Client: A lone tryptophan sits among the strands of this site, on a RidA family protein from Bacteroidota.

The target sequence is: MNNKTTIQPETLFDSRPYGFSQVVVVPTGKMVFISGQVAWDAEKQLVGEGDLAVQVHKALENLQSAIESVGGTLEDIVLLHIYLVDYQQEQGAVISNALLKFFNPGSLPASSWICVPGLANPGFLIEIEAQARIE

The starting minibinder, 67 residues long, is: SDIYIISGNASPELIQAIRQEDPDGIIIVLPGGLKAKSPADYYRRFEYALRARLSDEDAERALRAMR

Co-folded model of the target and the binder:
């Protein structure tokens, strides 16, 4: 059973429409550290070249596969680090919509969005690193 | 122990409130700012931000929980 608590303090902007919680609280337990997920399939073929919406969807599918490999679900994710290549503000809705599609809006993870000039492969527009807690 | 993950602008007042309510809690504060030179650069800024906002002991607990 996941004891993840998500909190939106009154003194901070409401982050939930952007797909993340301002504060997440979990008890210590089995901590899972998930390497950054990118828009590669299992054969290292880029999915969605030049298309951020397709790439974020694929990266989140890969994240889901990763947490499921240890018996968890996306509900167990407590923290995301989202690296975005040359992020432009108008792209934010693409990210937010994907997060809200994959995560339960009532228990969103905490998140950082980080703009970088590039990732390990020039075709990657996004990389999603995560931490989870399972029973 | 509970782990408190705070997105962005954690005020000193919020951190102090958590410490008073849960002295054994582990506090992880994400850095502000949207830009970094690389993921590795982001993690250097992350560690720096933790040490700037938390005692050395609390920062070490947070960093250990992240490893």
């Amino acid at each position: 059973m996941n004891n993840k608590t998500t909190i939106q303090p009154e003194t901070l902007f409401d982050s939930r429409p952007y797909g993340f919680s301002q504060v997440v609280v979990v008890p210590t337990g089995k901590m899972v550290f998930i390497s950054g997920q990118v828009a590669w399939d299992a054969e290292k073929q880029l999915v969605g070249e030049g298309d951020l919406a397709v790439q974020v969807h694929k990266a989140l599918e890969n994240l889901q596969s990763a947490i499921e490999s240890v018996g968890g679900t996306l509900e167990d994710i407590v923290l995301l680090h989202i690296y975005l290549v040359d992020y432009q503000q108008e792209q934010g809705a693409v990210i937010s919509n994907a997060l809200l599609k994959f995560f339960n809006p009532g228990s969103l993870p905490a998140s950082s969005w980080i703009c970088v000039p590039g990732l390990a492969n020039p075709g990657f527009l996004i990389e999603i690193e995560a931490q989870a807690r399972i029973e | 122990s509970d782990i408190y993950i705070i997105s962005g602008n954690a005020s000193p007042e919020l951190i102090q409130a958590i410490r008073q309510e849960d002295p054994d809690g582990i506090i992880i504060v994400l850095p502000g700012g949207l830009k970094a030179k690389s993921p590795a650069d982001y993690y250097r800024r992350f560690e720096y931000a933790l040490r700037a906002r938390l005692s050395d002991e609390d920062a070490e607990r947070a960093l250990r929980a992240m490893r």

Consultant: Every structure and binding effect here is a model's prediction, not an experimental finding. Each design makes swaps in the template, meaning the best binder so far.

Client: For binding, is Ala36Ile an upgrade or a downgrade?

Consultant: A predicted downgrade. Ala36, in the binder's third strand, makes a backbone hydrogen bond with target Cys115. With isoleucine, the binder has no reliable placement, perhaps because the branched side chain crowds that pairing.

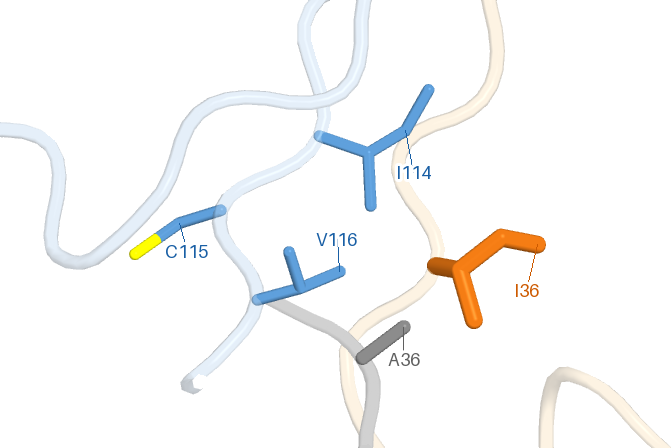
Ala36Ile overlaid on the template's pose near target Ile114, Cys115 and Val116, with the old side chain gray, the new orange and target residues blue. Dashes in these pictures mark polar contacts in a single prediction; the discussion ignores those that don't recur across predictions.

Client: Rate Ile6Asn: helps, hurts, or neutral?

Consultant: It hurts predicted binding. Ile6, in the binder's first strand, rests against target Val23, and asparagine leaves the pose uncertain. A polar amide probably suits that greasy neighbor poorly.

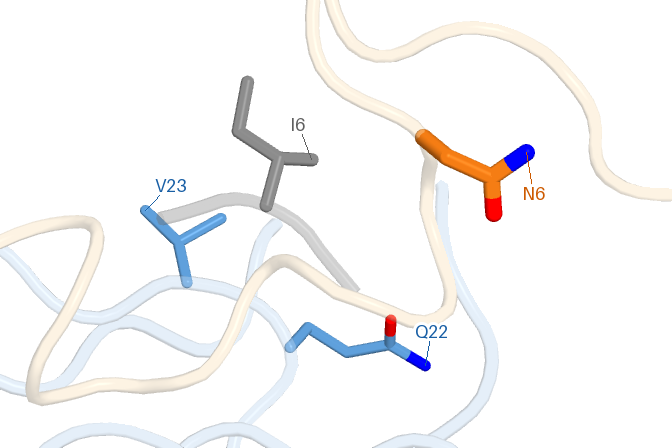
Ile6Asn overlaid on the template's pose, beside target Gln22 and Val23.

Client: Would Ala65Leu be worth keeping?

Consultant: Yes, modelled binding improves, so it enters the template. Both residues, in the binder's third helix, only graze target Phe33, so the contacts don't explain the gain.

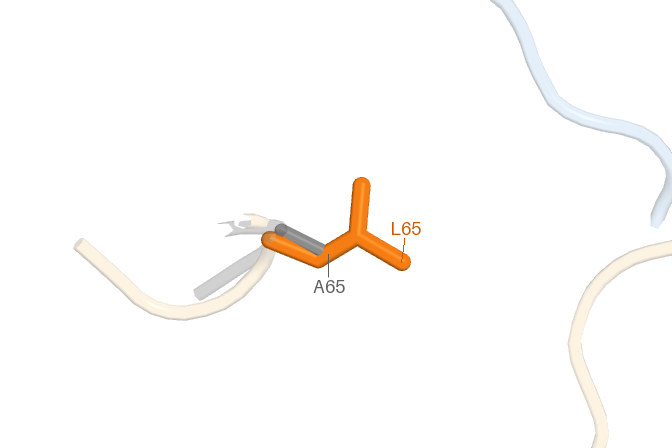
Ala65Leu, with no target residue close enough to draw.

Client: Is Pro39Arg an improvement or a regression?

Consultant: A predicted improvement, and it stays. Proline, in the binder's second helix, lies against target Tyr83 and Leu119. Arginine keeps the Tyr83 contact and forms a salt bridge with target Glu127, suggesting that positive charge suits this acidic patch.

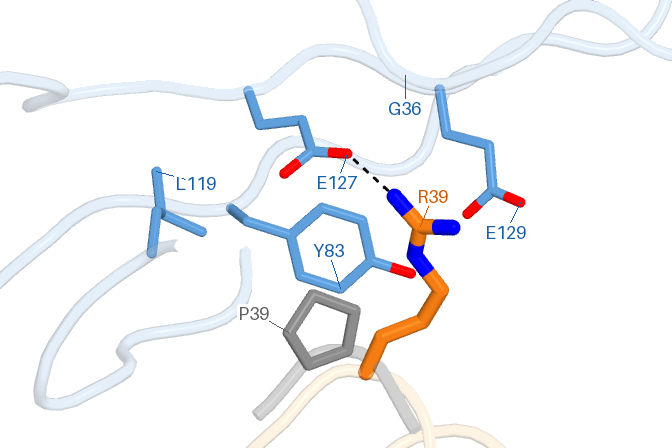
Pro39Arg among target Tyr83, Leu119, Glu127 and Glu129.

Client: Up, down, or flat: binding after Tyr43Asn?

Consultant: Down, in the model. Tyr43, on the same binder helix, leans on target Glu129 and hydrogen-bonds to it. Asparagine makes no lasting contact, probably for lack of reach.

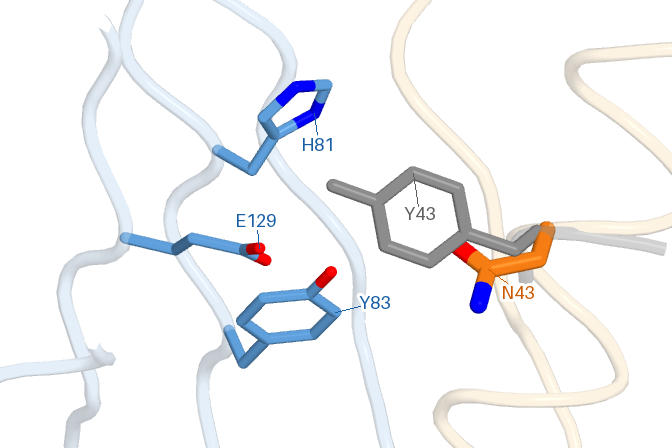
Tyr43Asn with target His81, Tyr83 and Glu129.

Client: Is Tyr42Gln an upgrade or a downgrade?

Consultant: A large predicted downgrade. The binder's Tyr42 hydrogen-bonds to target His81 and Ser112 while nestling against His81, Tyr83 and Ile114. With glutamine, no dependable pose emerges. An amide can hydrogen-bond, but likely cannot replace the ring's broad surface.

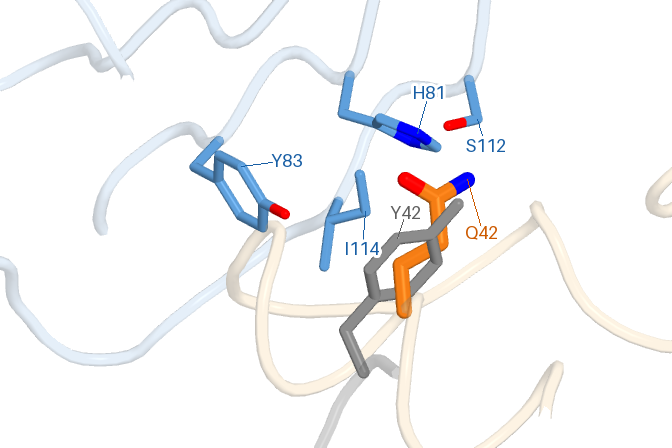
Tyr42Gln overlaid on the template's pose, with target His81, Tyr83, Ser112 and Ile114.

Client: Does Asp2Ala help, hurt, or do neither?

Consultant: It helps computed binding and is kept. Aspartate, in the binder's first strand, presses on target Val25, whereas alanine only brushes Val25 through Thr28. A few contacts disappear elsewhere, while binder Ser7 gains a hydrogen bond to target Gln22. Removing a charge beside a nonpolar surface may be the benefit.

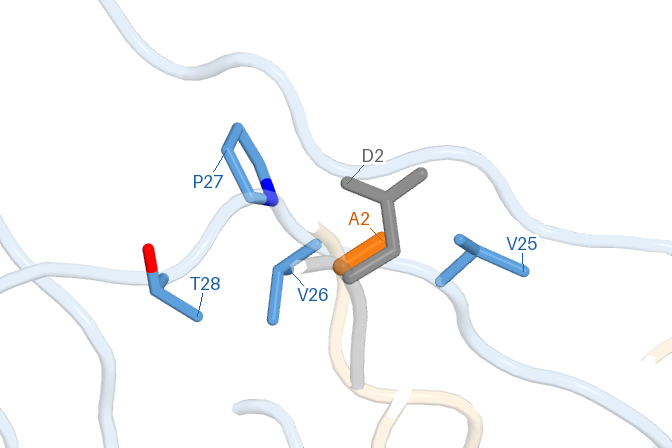
Asp2Ala beside target Val25, Val26, Pro27 and Thr28.

Client: Would Ser7Pro, Ala40Glu and Tyr43Arg together be worth adopting?

Consultant: No, predicted binding declines. Proline, which has no backbone NH, loses the binder loop's hydrogen bonds to target Gln22. Binder Arg43 forms a salt bridge with target Glu129 but gives up tyrosine's bond to His81. Position 40 makes no steady contact either way. No single swap can be blamed.

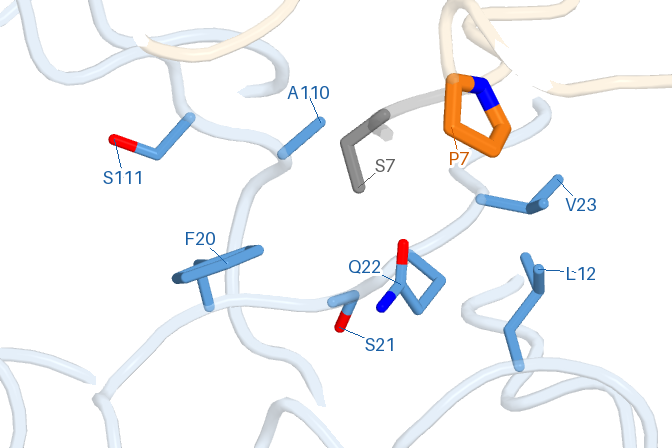
Ser7Pro near target Leu12, Gln22, Val23 and Ser111.

Client: Is Ile6Leu an improvement or a regression?

Consultant: Neither; it is predicted to perform on par, so the template stands. Both hydrophobic side chains cover target Val23. Binder Phe46 picks up contact with target His81, without evident benefit.

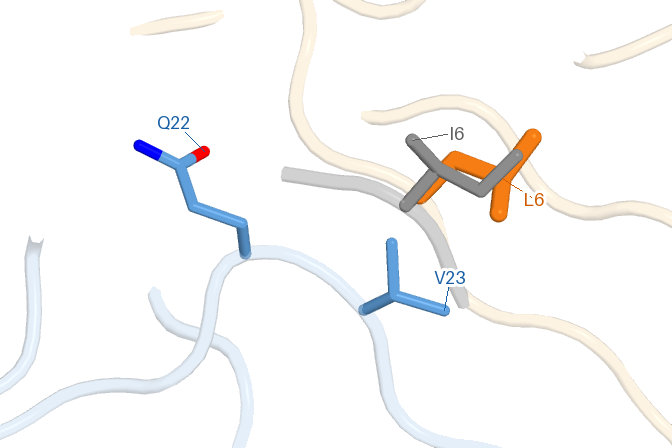
Ile6Leu beside target Gln22 and Val23.

Client: Up, down, or flat after Ser1Ile, Ile6Leu and Leu34Val together?

Consultant: Up, by prediction, and all three join the template. Binder Ile1 keeps serine's backbone pairing with target Thr28, adding packing and another hydrogen bond there. Leu6 still covers target Val23. Val34, in the binder's third strand, retains contact with target Ile114 and Cys115 and adds a backbone bond to Trp113, the site's tryptophan. Valine's preference for strands may help, but the credit belongs to the group.

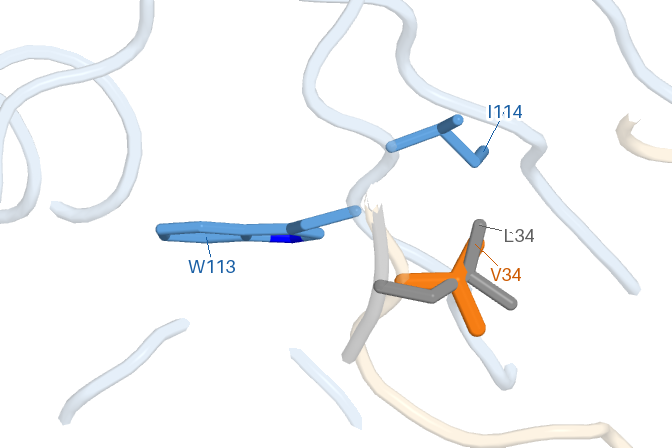
Leu34Val with target Trp113 and Ile114.

Client: Is Asn9His an upgrade or a downgrade?

Consultant: A sideways move in the model, so it isn't kept. Asparagine, in a binder loop, skims target Leu12 and Phe13. Histidine settles against Phe13, but that ring contact apparently adds little.

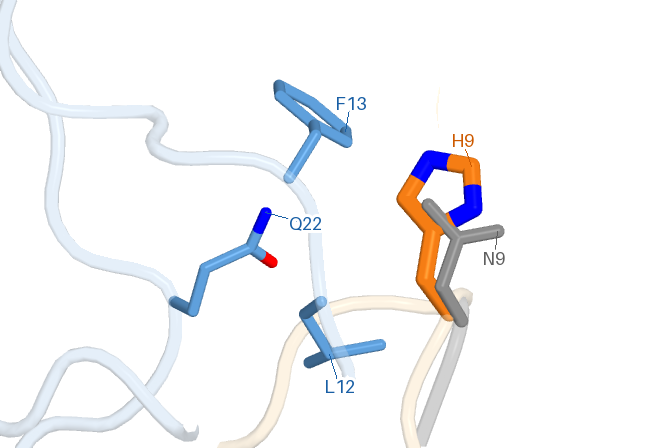
Asn9His near target Leu12, Phe13 and Gln22.

Client: Rate Leu30Asn: helps, hurts, or neutral?

Consultant: It hurts predicted binding badly. Leucine, in a binder loop, sits against target Leu79 and Ser111. Asparagine still touches Leu79 and hydrogen-bonds to target His81, but binder Tyr42 loses its bond to target Ser112, and binder Arg39 its salt bridge, in this template to target Glu129. A new polar bond seems a poor trade for hydrophobic bulk.

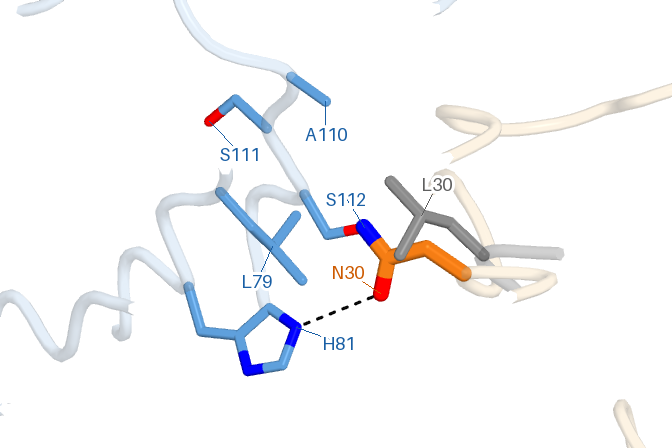
Leu30Asn among target Leu79, His81, Ser111 and Ser112.

Client: Would going back with Leu6Ile be worthwhile?

Consultant: No, computed binding declines. Either residue contacts target Val23, but binder Phe46 no longer rests on target His81, nor binder Tyr42 on target Ser112. Since the two tie in an earlier template, leucine's advantage seems to depend on its surroundings.

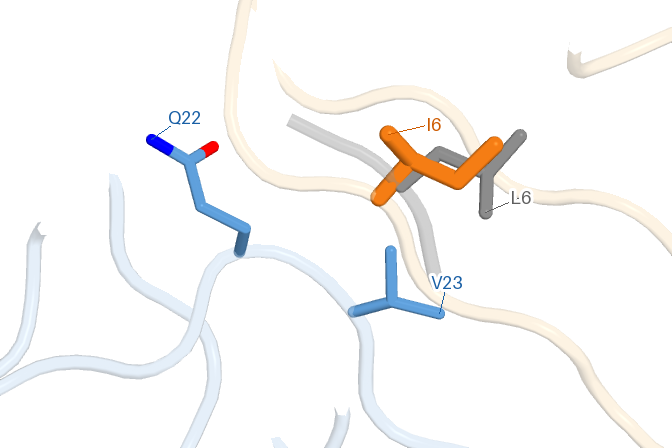
Leu6Ile beside target Gln22 and Val23.

Client: Is Val34Phe an improvement or a regression?

Consultant: A severe predicted regression. Valine pairs its backbone with target Trp113 and Cys115 and touches Ile114, while phenylalanine holds no steady contact. Its ring is probably too bulky to let the strands meet.

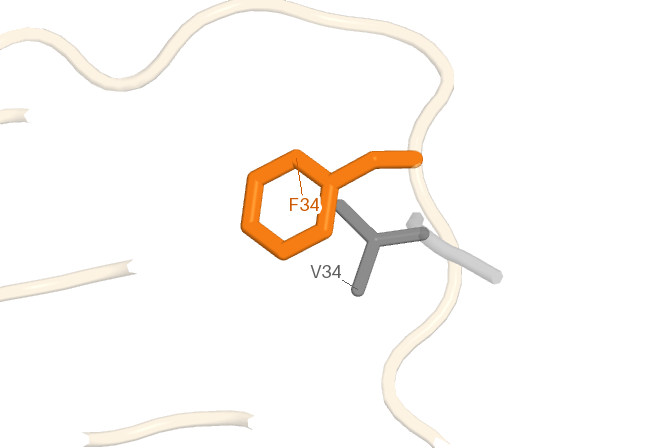
Val34Phe with the old binder overlaid on the new pose, and no target residue close enough to draw.

Client: Up, down, or flat after Val34Ser, Tyr43Asn and Leu65Tyr?

Consultant: Far down in the prediction, with no trustworthy pose. The swaps replace the binder's valine against target Ile114, its tyrosine bonded to target His81 and Glu129, and its leucine near target Met31 and Phe33. Tyr43Asn is unfavorable alone in an earlier template, but each swap's share here is unknown.

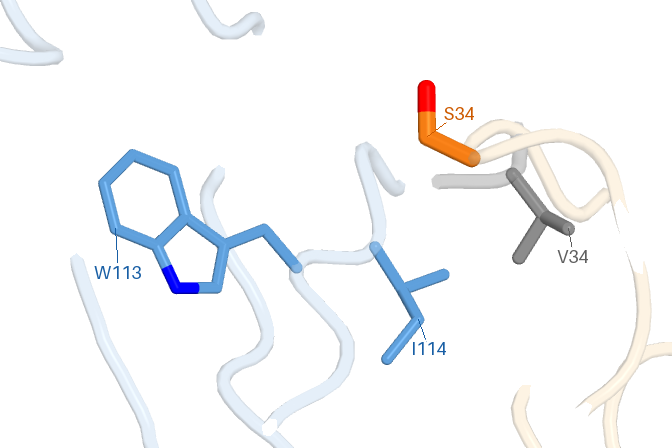
Val34Ser with target Trp113 and Ile114.

Client: Are Ile3Leu, Leu30His and Pro31Leu together an upgrade or a downgrade?

Consultant: A large predicted downgrade. In the template, Ile3 pairs with target Val26 and contacts Thr28 and Met31, Leu30 meets target Leu79, and Pro31 grazes target Ser112. The variant cannot be placed reliably. A polar residue at position 30 may again be costly, though nothing isolates it here.

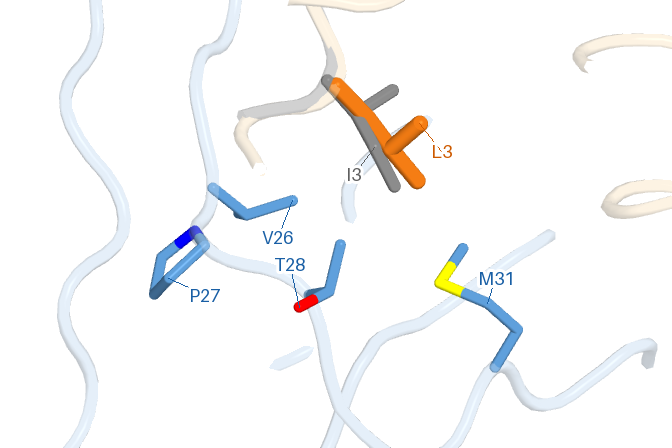
Ile3Leu among target Val26, Pro27, Thr28 and Met31.

Client: Which design comes out best overall?

Consultant: The template carrying Ser1Ile, Asp2Ala, Ile6Leu, Leu34Val, Pro39Arg and Ala65Leu. It is predicted to bind far better than the start, with a confidently modelled interface.

Its sequence is: IAIYILSGNASPELIQAIRQEDPDGIIIVLPGGVKAKSRADYYRRFEYALRARLSDEDAERALRLMR

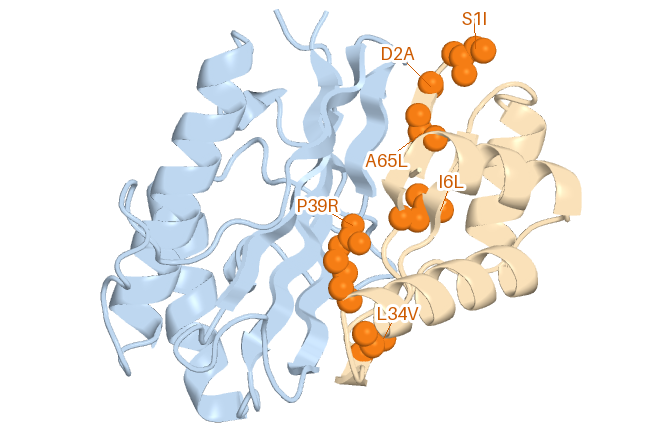
The whole final complex, with the target pale blue, the binder pale orange and side chains that differ from the start as orange spheres.

Client: So what does this target want from a binder?

Consultant: The predictions favor two stretches of backbone pairing. Binder positions 1 to 7 run along target Gln22 to Thr28, with isoleucines at 1, 3 and 5, alanine rather than aspartate at 2, and an aliphatic residue, preferably leucine, at 6. Binder positions 34 and 36 pair with target Trp113 and Cys115, where compact valine and alanine fit.

Away from those strands, the predictions favor leucine at binder position 30 against target Leu79, tyrosines at 42 and 43 around target His81, and arginine at 39 near target Glu127 and Glu129. They argue against asparagine at 6 or 30, a large ring at 34, branched bulk at 36, and trading either tyrosine for an amide.